User: An arginine on a strand of the target, large ribosomal subunit protein bL21 from Prochlorococcus marinus, lies among the heavy-chain loops of this antibody Fv. How do the proteins fit together?

Target: MAEKPAAKPKAAAAKAEAKDQSDSYAIVEASGQQFWLQPNRYYDLDRLQAAVDDTVTLENVLLIKDGKNDTTVGQPYVKGASVELKVMDHRRGPKIIVYKMRPKKKTRRKNGHRQELTRVMVQSISIDGKALS

Starting antibody: VH: QVQLQESGPGLVKPSQTLSLTCTVSGYSITSGYYWHWIRQHPGKGLEWIGSIWHNGSTKYNPSLKSLVTISADTSKNQFSLKLSSVTAADTAVYYCARSNVELIGYFDYWGQGTTVTVSS VL: DIQMTQSPSSVSASVGDRVTITCKASLGISSQVAWYQQKPGKAPEPLIYAASSLQSGVPSRFSGSGSGTDFTLTISSLQPEDFATYYCQQYWSFPLTFGQGTKLEIK

A model of the two together, with the target as the first chain:
Amino acid sequence: MAEKPAAKPKAAAAKAEAKDQSDSYAIVEASGQQFWLQPNRYYDLDRLQAAVDDTVTLENVLLIKDGKNDTTVGQPYVKGASVELKVMDHRRGPKIIVYKMRPKKKTRRKNGHRQELTRVMVQSISIDGKALS
Amino acid sequence: QVQLQESGPGLVKPSQTLSLTCTVSGYSITSGYYWHWIRQHPGKGLEWIGSIWHNGSTKYNPSLKSLVTISADTSKNQFSLKLSSVTAADTAVYYCARSNVELIGYFDYWGQGTTVTVSS
Amino acid sequence: DIQMTQSPSSVSASVGDRVTITCKASLGISSQVAWYQQKPGKAPEPLIYAASSLQSGVPSRFSGSGSGTDFTLTISSLQPEDFATYYCQQYWSFPLTFGQGTKLEIK
Repeated sequence: MAEKPAAKPKAAAAKAEAKDQSDSYAIVEASGQQFWLQPNRYYDLDRLQAAVDDTVTLENVLLIKDGKNDTTVGQPYVKGASVELKVMDHRRGPKIIVYKMRPKKKTRRKNGHRQELTRVMVQSISIDGKALS
Repeated sequence: QVQLQESGPGLVKPSQTLSLTCTVSGYSITSGYYWHWIRQHPGKGLEWIGSIWHNGSTKYNPSLKSLVTISADTSKNQFSLKLSSVTAADTAVYYCARSNVELIGYFDYWGQGTTVTVSS
Repeated sequence: DIQMTQSPSSVSASVGDRVTITCKASLGISSQVAWYQQKPGKAPEPLIYAASSLQSGVPSRFSGSGSGTDFTLTISSLQPEDFATYYCQQYWSFPLTFGQGTKLEIK
């Protein structure tokens, strides 16, 4: 069992007042994709059922980096880790043209499509109930 | 085309609430843009105060904590800033601005600015 | 908070000169940088977004480059109307933050 990297966190940083934690992040898995989530940034995810201003929690966390501490890698998920999101908006993505190419038939199908998206703001990244941001 | 115009009192006394209104013409404030307040201190740089999004959601600069409220009046196509408990440090030129939904935080239209002085 | 540091604080130049202004972010911000021009008594006006994309109506003598933490604004042949103060601004994360400005003056 490989638990934690041996990389040493900077102990002096624990004493810094007003230290910004903006270099903390989590890599999460959703719908077969990976998202590199940082606090106080927005992301457009596939449409969620949640209402604007609701909180959504992601728990399939592959990796967490604490800005002051070492990186924690999941096997496959980091236990007790979560990312809290606030739903900011529901929107449709840019219009794209979807081509379906079938090599054996040499046919092409053209569709106009706008992906339904939910814009979220990362509120916090936590492990075992302790927020890193 | 799209025009933003700030209005409000130019002189405010310490400890009072600063109230400004941005009137938007040529575009509806609910139609998919983000609406911001930005200020510029005398002889200094620019500071983002906060925003109200087309759906009513707000985001504020943490440095202003709970002193800031941004609201919208959709019937007048206006959004407003209230800054409570002002001090001389709040003396600045105040701008309203718009940002695109695809480039959140890039300000493509600005008002002309209104000067607010905080003095006894 | 992401700090944006511009240099130089001021620059004296002549019409026709090439001028370069730099902006450094305290953390990686990809290409989410804008540049603004501000003339005395006026609001800032957008010049460049996404580090290198020219805002509509901006003369082609303006250009931007950079990614990550280091960004530049270049004016290839300075014109009389270009004497102003220039600001960089990041929109990678909240709060949105600006550089302290670079004043471009007539030599």

Reply: All structures and binding effects here are computed, not measured. Numbering runs sequentially along each chain, without an antibody scheme.

That arginine is target R119. It hydrogen-bonds to heavy-chain Y34 and the backbone of heavy-chain V101, and rests against heavy-chain W53 and I104. CDR-H2 also meets target M88 and D89, while CDR-L3 lies along target N40 and R41.

User: Heavy-chain W53 touches target M88 and R119. What does W53M do?

Reply: Predicted binding is essentially unchanged, so the starting design remains the current lead. Methionine keeps the contact with target M88 but loses R119. The antibody shifts, bringing heavy-chain Y34 against target M88, which may compensate.

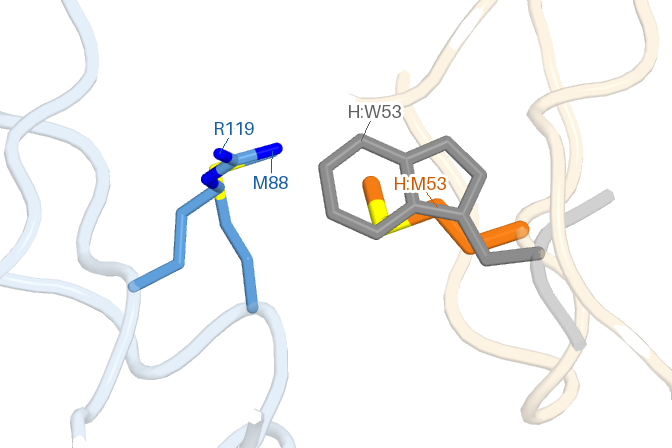
Heavy-chain W53M beside target M88 and R119, with the old side chain gray, the new one orange and target residues blue. Only one of the repeated predictions is pictured each time, with dashes for its possible hydrogen bonds; the discussion ignores those that don't recur across predictions.

User: In CDR-H3, heavy-chain V101 holds target R119 through its backbone. What about V101F?

Reply: This leaves predicted binding about the same and is not kept. Phenylalanine preserves the backbone bond and leans on target R91 and R119 in a shifted pose. The extra contacts bring no clear benefit.

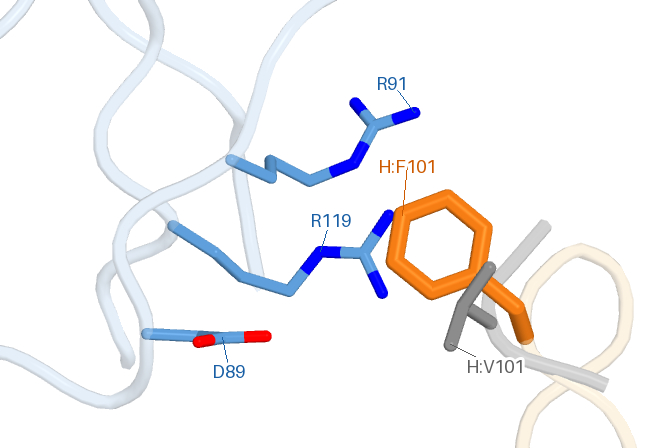
Heavy-chain V101F with target D89, R91 and R119.

User: And heavy-chain V101W, replacing that same backbone-bonded valine?

Reply: Predicted binding is improved, and this becomes the current lead. Tryptophan retains the backbone bond, lies against target D44, R91 and R119, and hydrogen-bonds to target D89, although heavy-chain I104 loses touch with target R119. Its broad ring suits arginine neighbours and carries an NH donor that phenylalanine lacks, which may explain the difference.

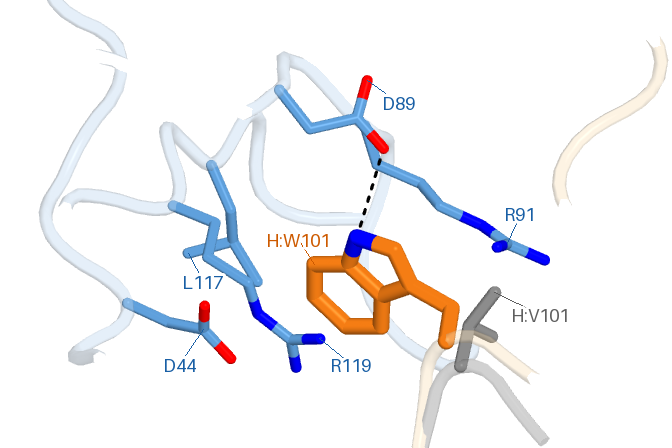
Heavy-chain V101W among target D44, D89, R91 and R119.

User: Heavy-chain N55 bonds to the backbone of target M88, and heavy-chain W101 has the contacts just described. What happens with N55K and W101Q together?

Reply: Predicted binding is greatly reduced, and the current lead stays. No reliable pose emerges, so new contacts cannot be assigned. Losing the ring or putting a long, charged side chain beside the target backbone could each be costly, but this round cannot separate them.

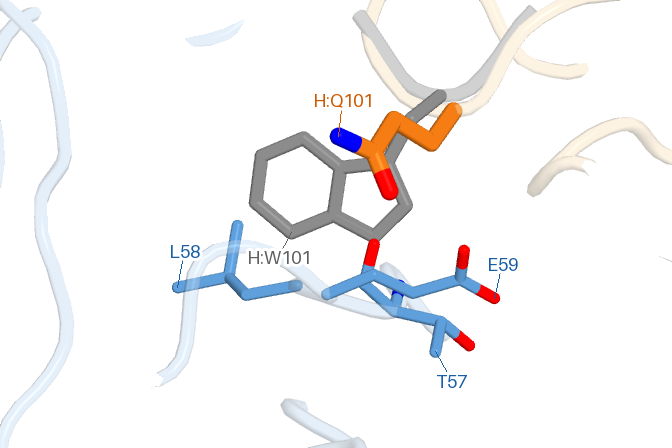
Heavy-chain W101Q, with the old binder overlaid on the new pose near target T57, L58 and E59.

User: Heavy-chain W53 now rests on target M88, while light-chain W92 touches and hydrogen-bonds to target Q38 and R41. How does W53M with W92Q fare?

Reply: The pair reduces predicted binding and is set aside. Methionine still touches target M88 and glutamine touches target R41, but light-chain position 92 loses its hydrogen bonds and its contact with target Q38. Since W53M alone is neutral in the starting design, suspicion falls on W92Q, though the backgrounds differ.

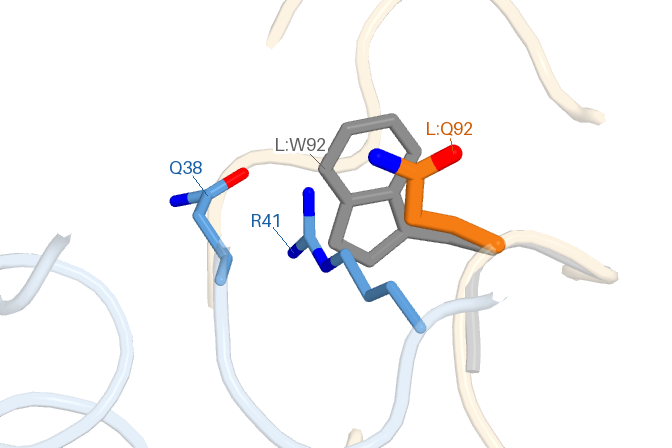
Light-chain W92Q by target Q38 and R41, with the old binder overlaid on the new pose.

User: What about heavy-chain N55S and K59D? The asparagine bonds to the backbone of target M88, and the lysine only grazes target N40 and M121.

Reply: Predicted binding is slightly improved, so both enter the current lead. Serine keeps the backbone bond and fits against target V52 and D89, while aspartate just brushes target M88 and M121. The backbone of heavy-chain T58 also gains a bond to target K86. CDR-H2 may be seated more closely, but neither replacement can take the credit alone.

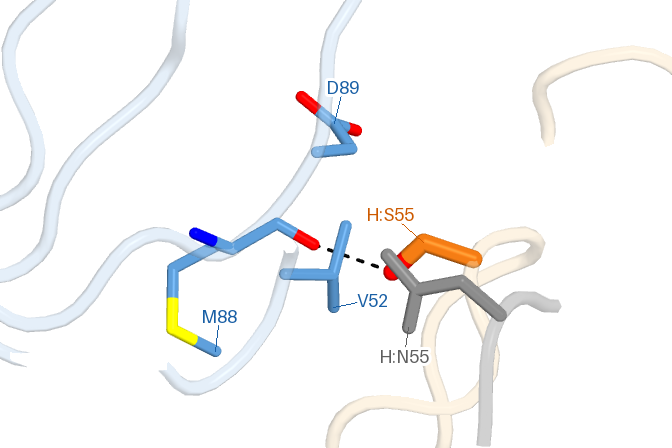
Heavy-chain N55S with target V52, M88 and D89.

User: Heavy-chain S57 hydrogen-bonds to target D53 and touches target M88. What does S57I change?

Reply: There is little difference in predicted binding, and serine stays. Isoleucine contacts target V52, D53 and M88 without the hydrogen bond, while heavy-chain S55 loses its packing against target V52 and D89. Gains and losses plausibly cancel.

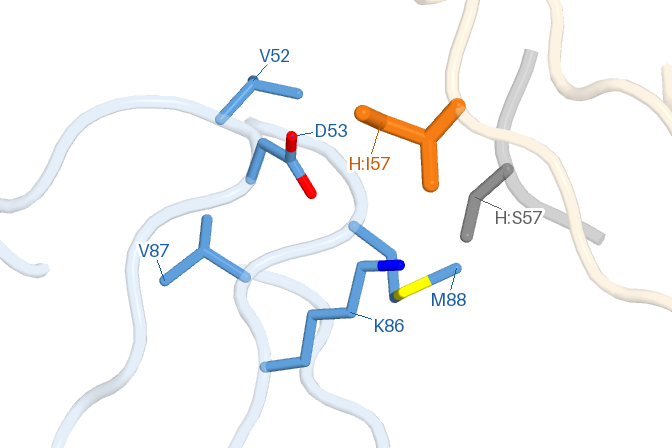
Heavy-chain S57I near target V52, D53 and M88.

User: Light-chain F94 bonds backbone to backbone with target N40 and lies against target Y42 and M121. Heavy-chain D59 brushes target M88 and M121. What follows from F94R with D59K?

Reply: Predicted binding is sharply reduced, and neither is kept. The pose is too uncertain to interpret. Earlier leads tolerate heavy-chain K59, so the likelier problem is exchanging a ring for a charge at a hydrophobic patch, though that replacement is not isolated.

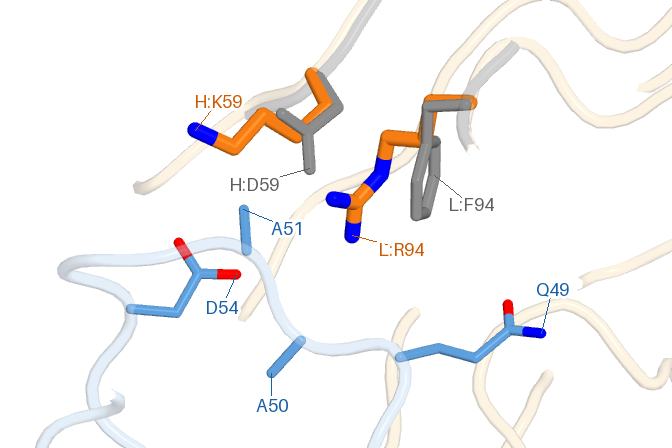
Light-chain F94R and heavy-chain D59K, with the old binder overlaid on the new pose near target Q49, A50, A51 and D54.

User: Suppose heavy-chain D59K, at that lightly touching position, comes with light-chain S93D, whose serine sits against target R41?

Reply: The result is a large reduction in predicted binding, so the current lead stands. Aspartate might look like a partner for arginine, but no dependable pose supports that. Burying a charge beside the loop's backbone bonds may disturb them, and the lysine may contribute too.

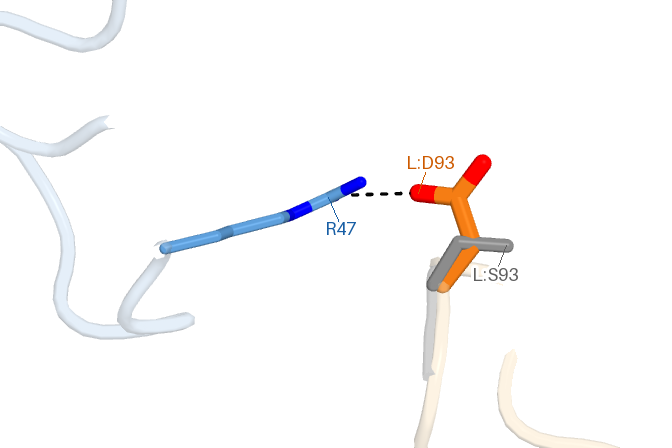
Light-chain S93D near target R47, with the old binder overlaid on the new pose.

User: How about heavy-chain D59V alone, where aspartate skims target M88 and M121?

Reply: This improves predicted binding, and valine joins the current lead. It too only skims those methionines. As the pose adjusts, heavy-chain W53 reaches target M121 and light-chain F94 leaves target Y42. Direct contacts explain little, but a small nonpolar side chain may be easier than a charged one to accommodate beside methionines.

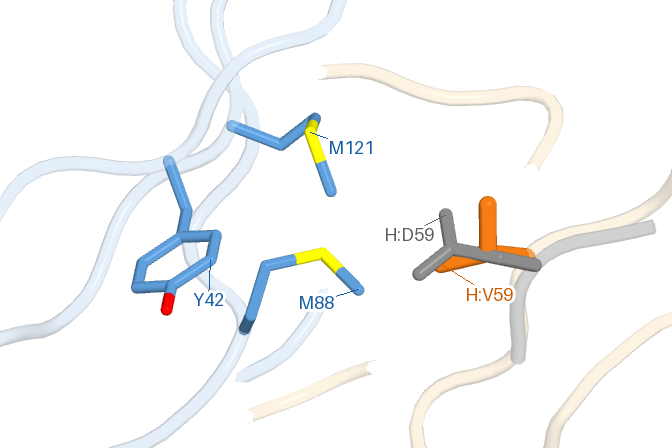
Heavy-chain D59V with target Y42, M88 and M121.

User: Heavy-chain S57 still bonds to target D53 and touches target M88. What does S57F do?

Reply: Predicted binding is reduced, so serine is retained. Phenylalanine lies on target M88 and M121 but gives up the hydrogen bond. In the shifted pose, heavy-chain W53 loses target R119 and M121, and heavy-chain Y34 loses its bond to target D89. Isoleucine sacrifices the serine's bond without penalty, so the ring's bulk is the more probable cause.

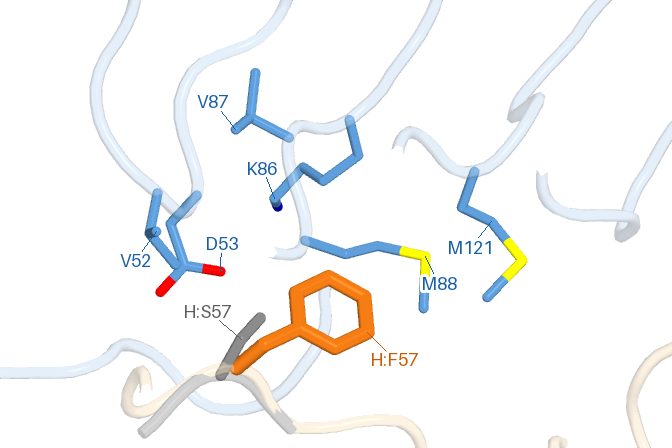
Heavy-chain S57F near target D53, M88 and M121, with the old binder overlaid on the new pose.

User: Heavy-chain I104 rests against target Y42 and R119. What is the effect of I104K?

Reply: Predicted binding is roughly unchanged, and the replacement is not carried forward. Lysine still touches target Y42 but brings its positive charge near target R41. New contacts from heavy-chain W53 to target Y42 and D89 may offset that repulsion.

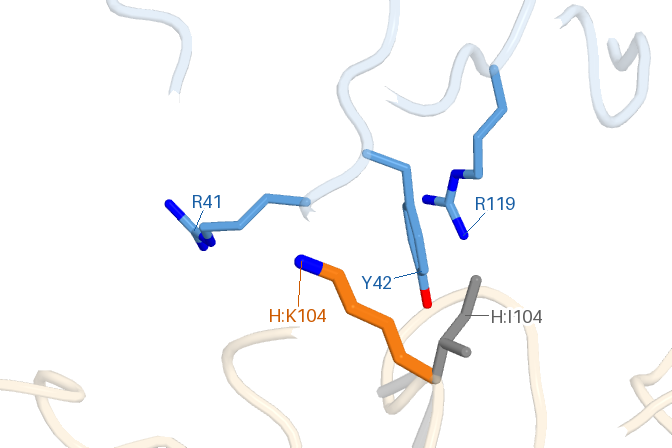
Heavy-chain I104K beside target R41, Y42 and R119.

User: And heavy-chain I104V, shortening that same side chain beside target Y42 and R119?

Reply: With valine, predicted binding is improved, making this the current lead. It keeps touching target Y42, and its backbone now hydrogen-bonds to that tyrosine. Heavy-chain W53 also meets target Y42, although heavy-chain W101 stops packing against target R119. The shorter side chain may let the loop's backbone approach more closely.

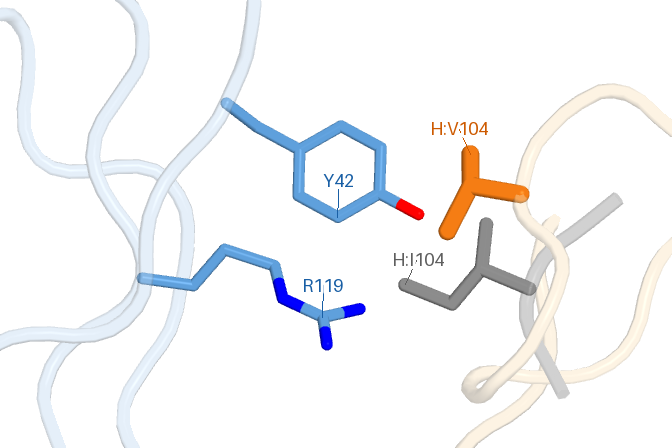
Heavy-chain I104V with target Y42 and R119.

User: In CDR-L1, light-chain L27 hardly reaches target D20. What about L27K?

Reply: Predicted binding stays about level, so leucine remains. Lysine forms a salt bridge with target D23, but the pose shifts and heavy-chain V104 loses its backbone bond to target Y42. That trade may be even, or a salt bridge at the rim may simply be worth little.

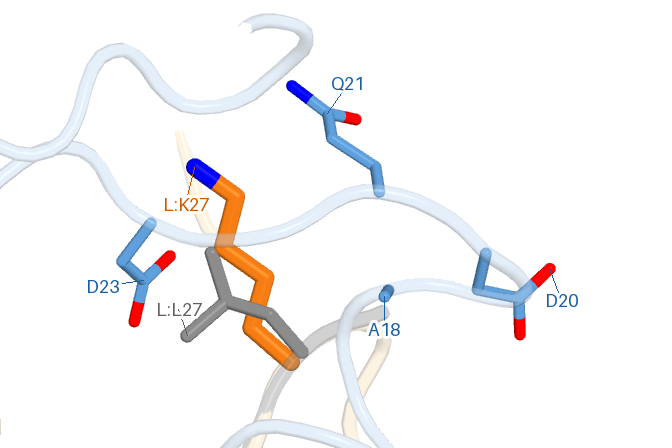
Light-chain L27K near target D20 and D23.

User: Which design is best overall?

Reply: It carries heavy-chain N55S, K59V, V101W and I104V, with the light chain unaltered. Its predicted binding is greatly improved over the start, and its interface is modelled with confidence.

Final antibody: VH: QVQLQESGPGLVKPSQTLSLTCTVSGYSITSGYYWHWIRQHPGKGLEWIGSIWHSGSTVYNPSLKSLVTISADTSKNQFSLKLSSVTAADTAVYYCARSNWELVGYFDYWGQGTTVTVSS VL: DIQMTQSPSSVSASVGDRVTITCKASLGISSQVAWYQQKPGKAPEPLIYAASSLQSGVPSRFSGSGSGTDFTLTISSLQPEDFATYYCQQYWSFPLTFGQGTKLEIK

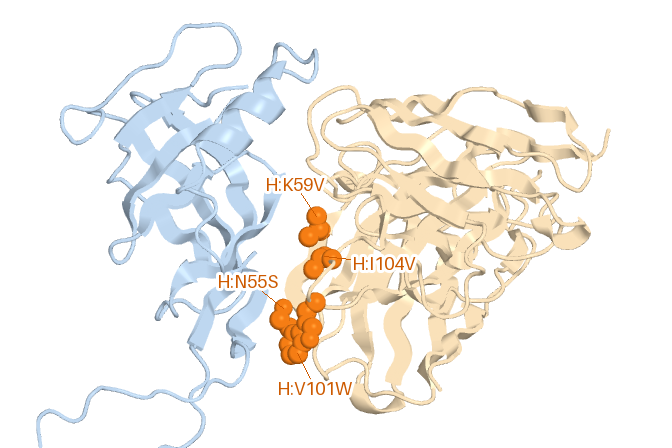
The whole final complex, with the target pale blue, the binder pale orange and side chains that differ from the start as orange spheres.

User: What does this target want from a binder?

Reply: The predictions favor a mix of rings and hydrogen bonds across its strands. Heavy-chain position 101 does best with tryptophan, its ring against target R91 and its backbone bonded to target R119. Heavy-chain Y34 and H54 bond to target D89. Heavy-chain W53 spans target Y42, M88, R119 and M121, though methionine serves equally in the starting design.

Around these, compact side chains are favored: serine at heavy-chain 55 and 57, bonding to the target's M88 backbone and D53, and valine at heavy-chain 59 and 104, beside the target's methionines and Y42. Light-chain W92, S93 and F94 are best left in place along target N40, R41 and M121.

The predictions argue against a bulky ring at heavy-chain 57. Less certainly, because the evidence comes from paired replacements, they disfavor lysine at heavy-chain 55 or 59, glutamine at heavy-chain 101 or light-chain 92, and charges at light-chain 93 or 94. An extra contact is no guarantee of better predicted binding, since the antibody can shift and lose contacts elsewhere.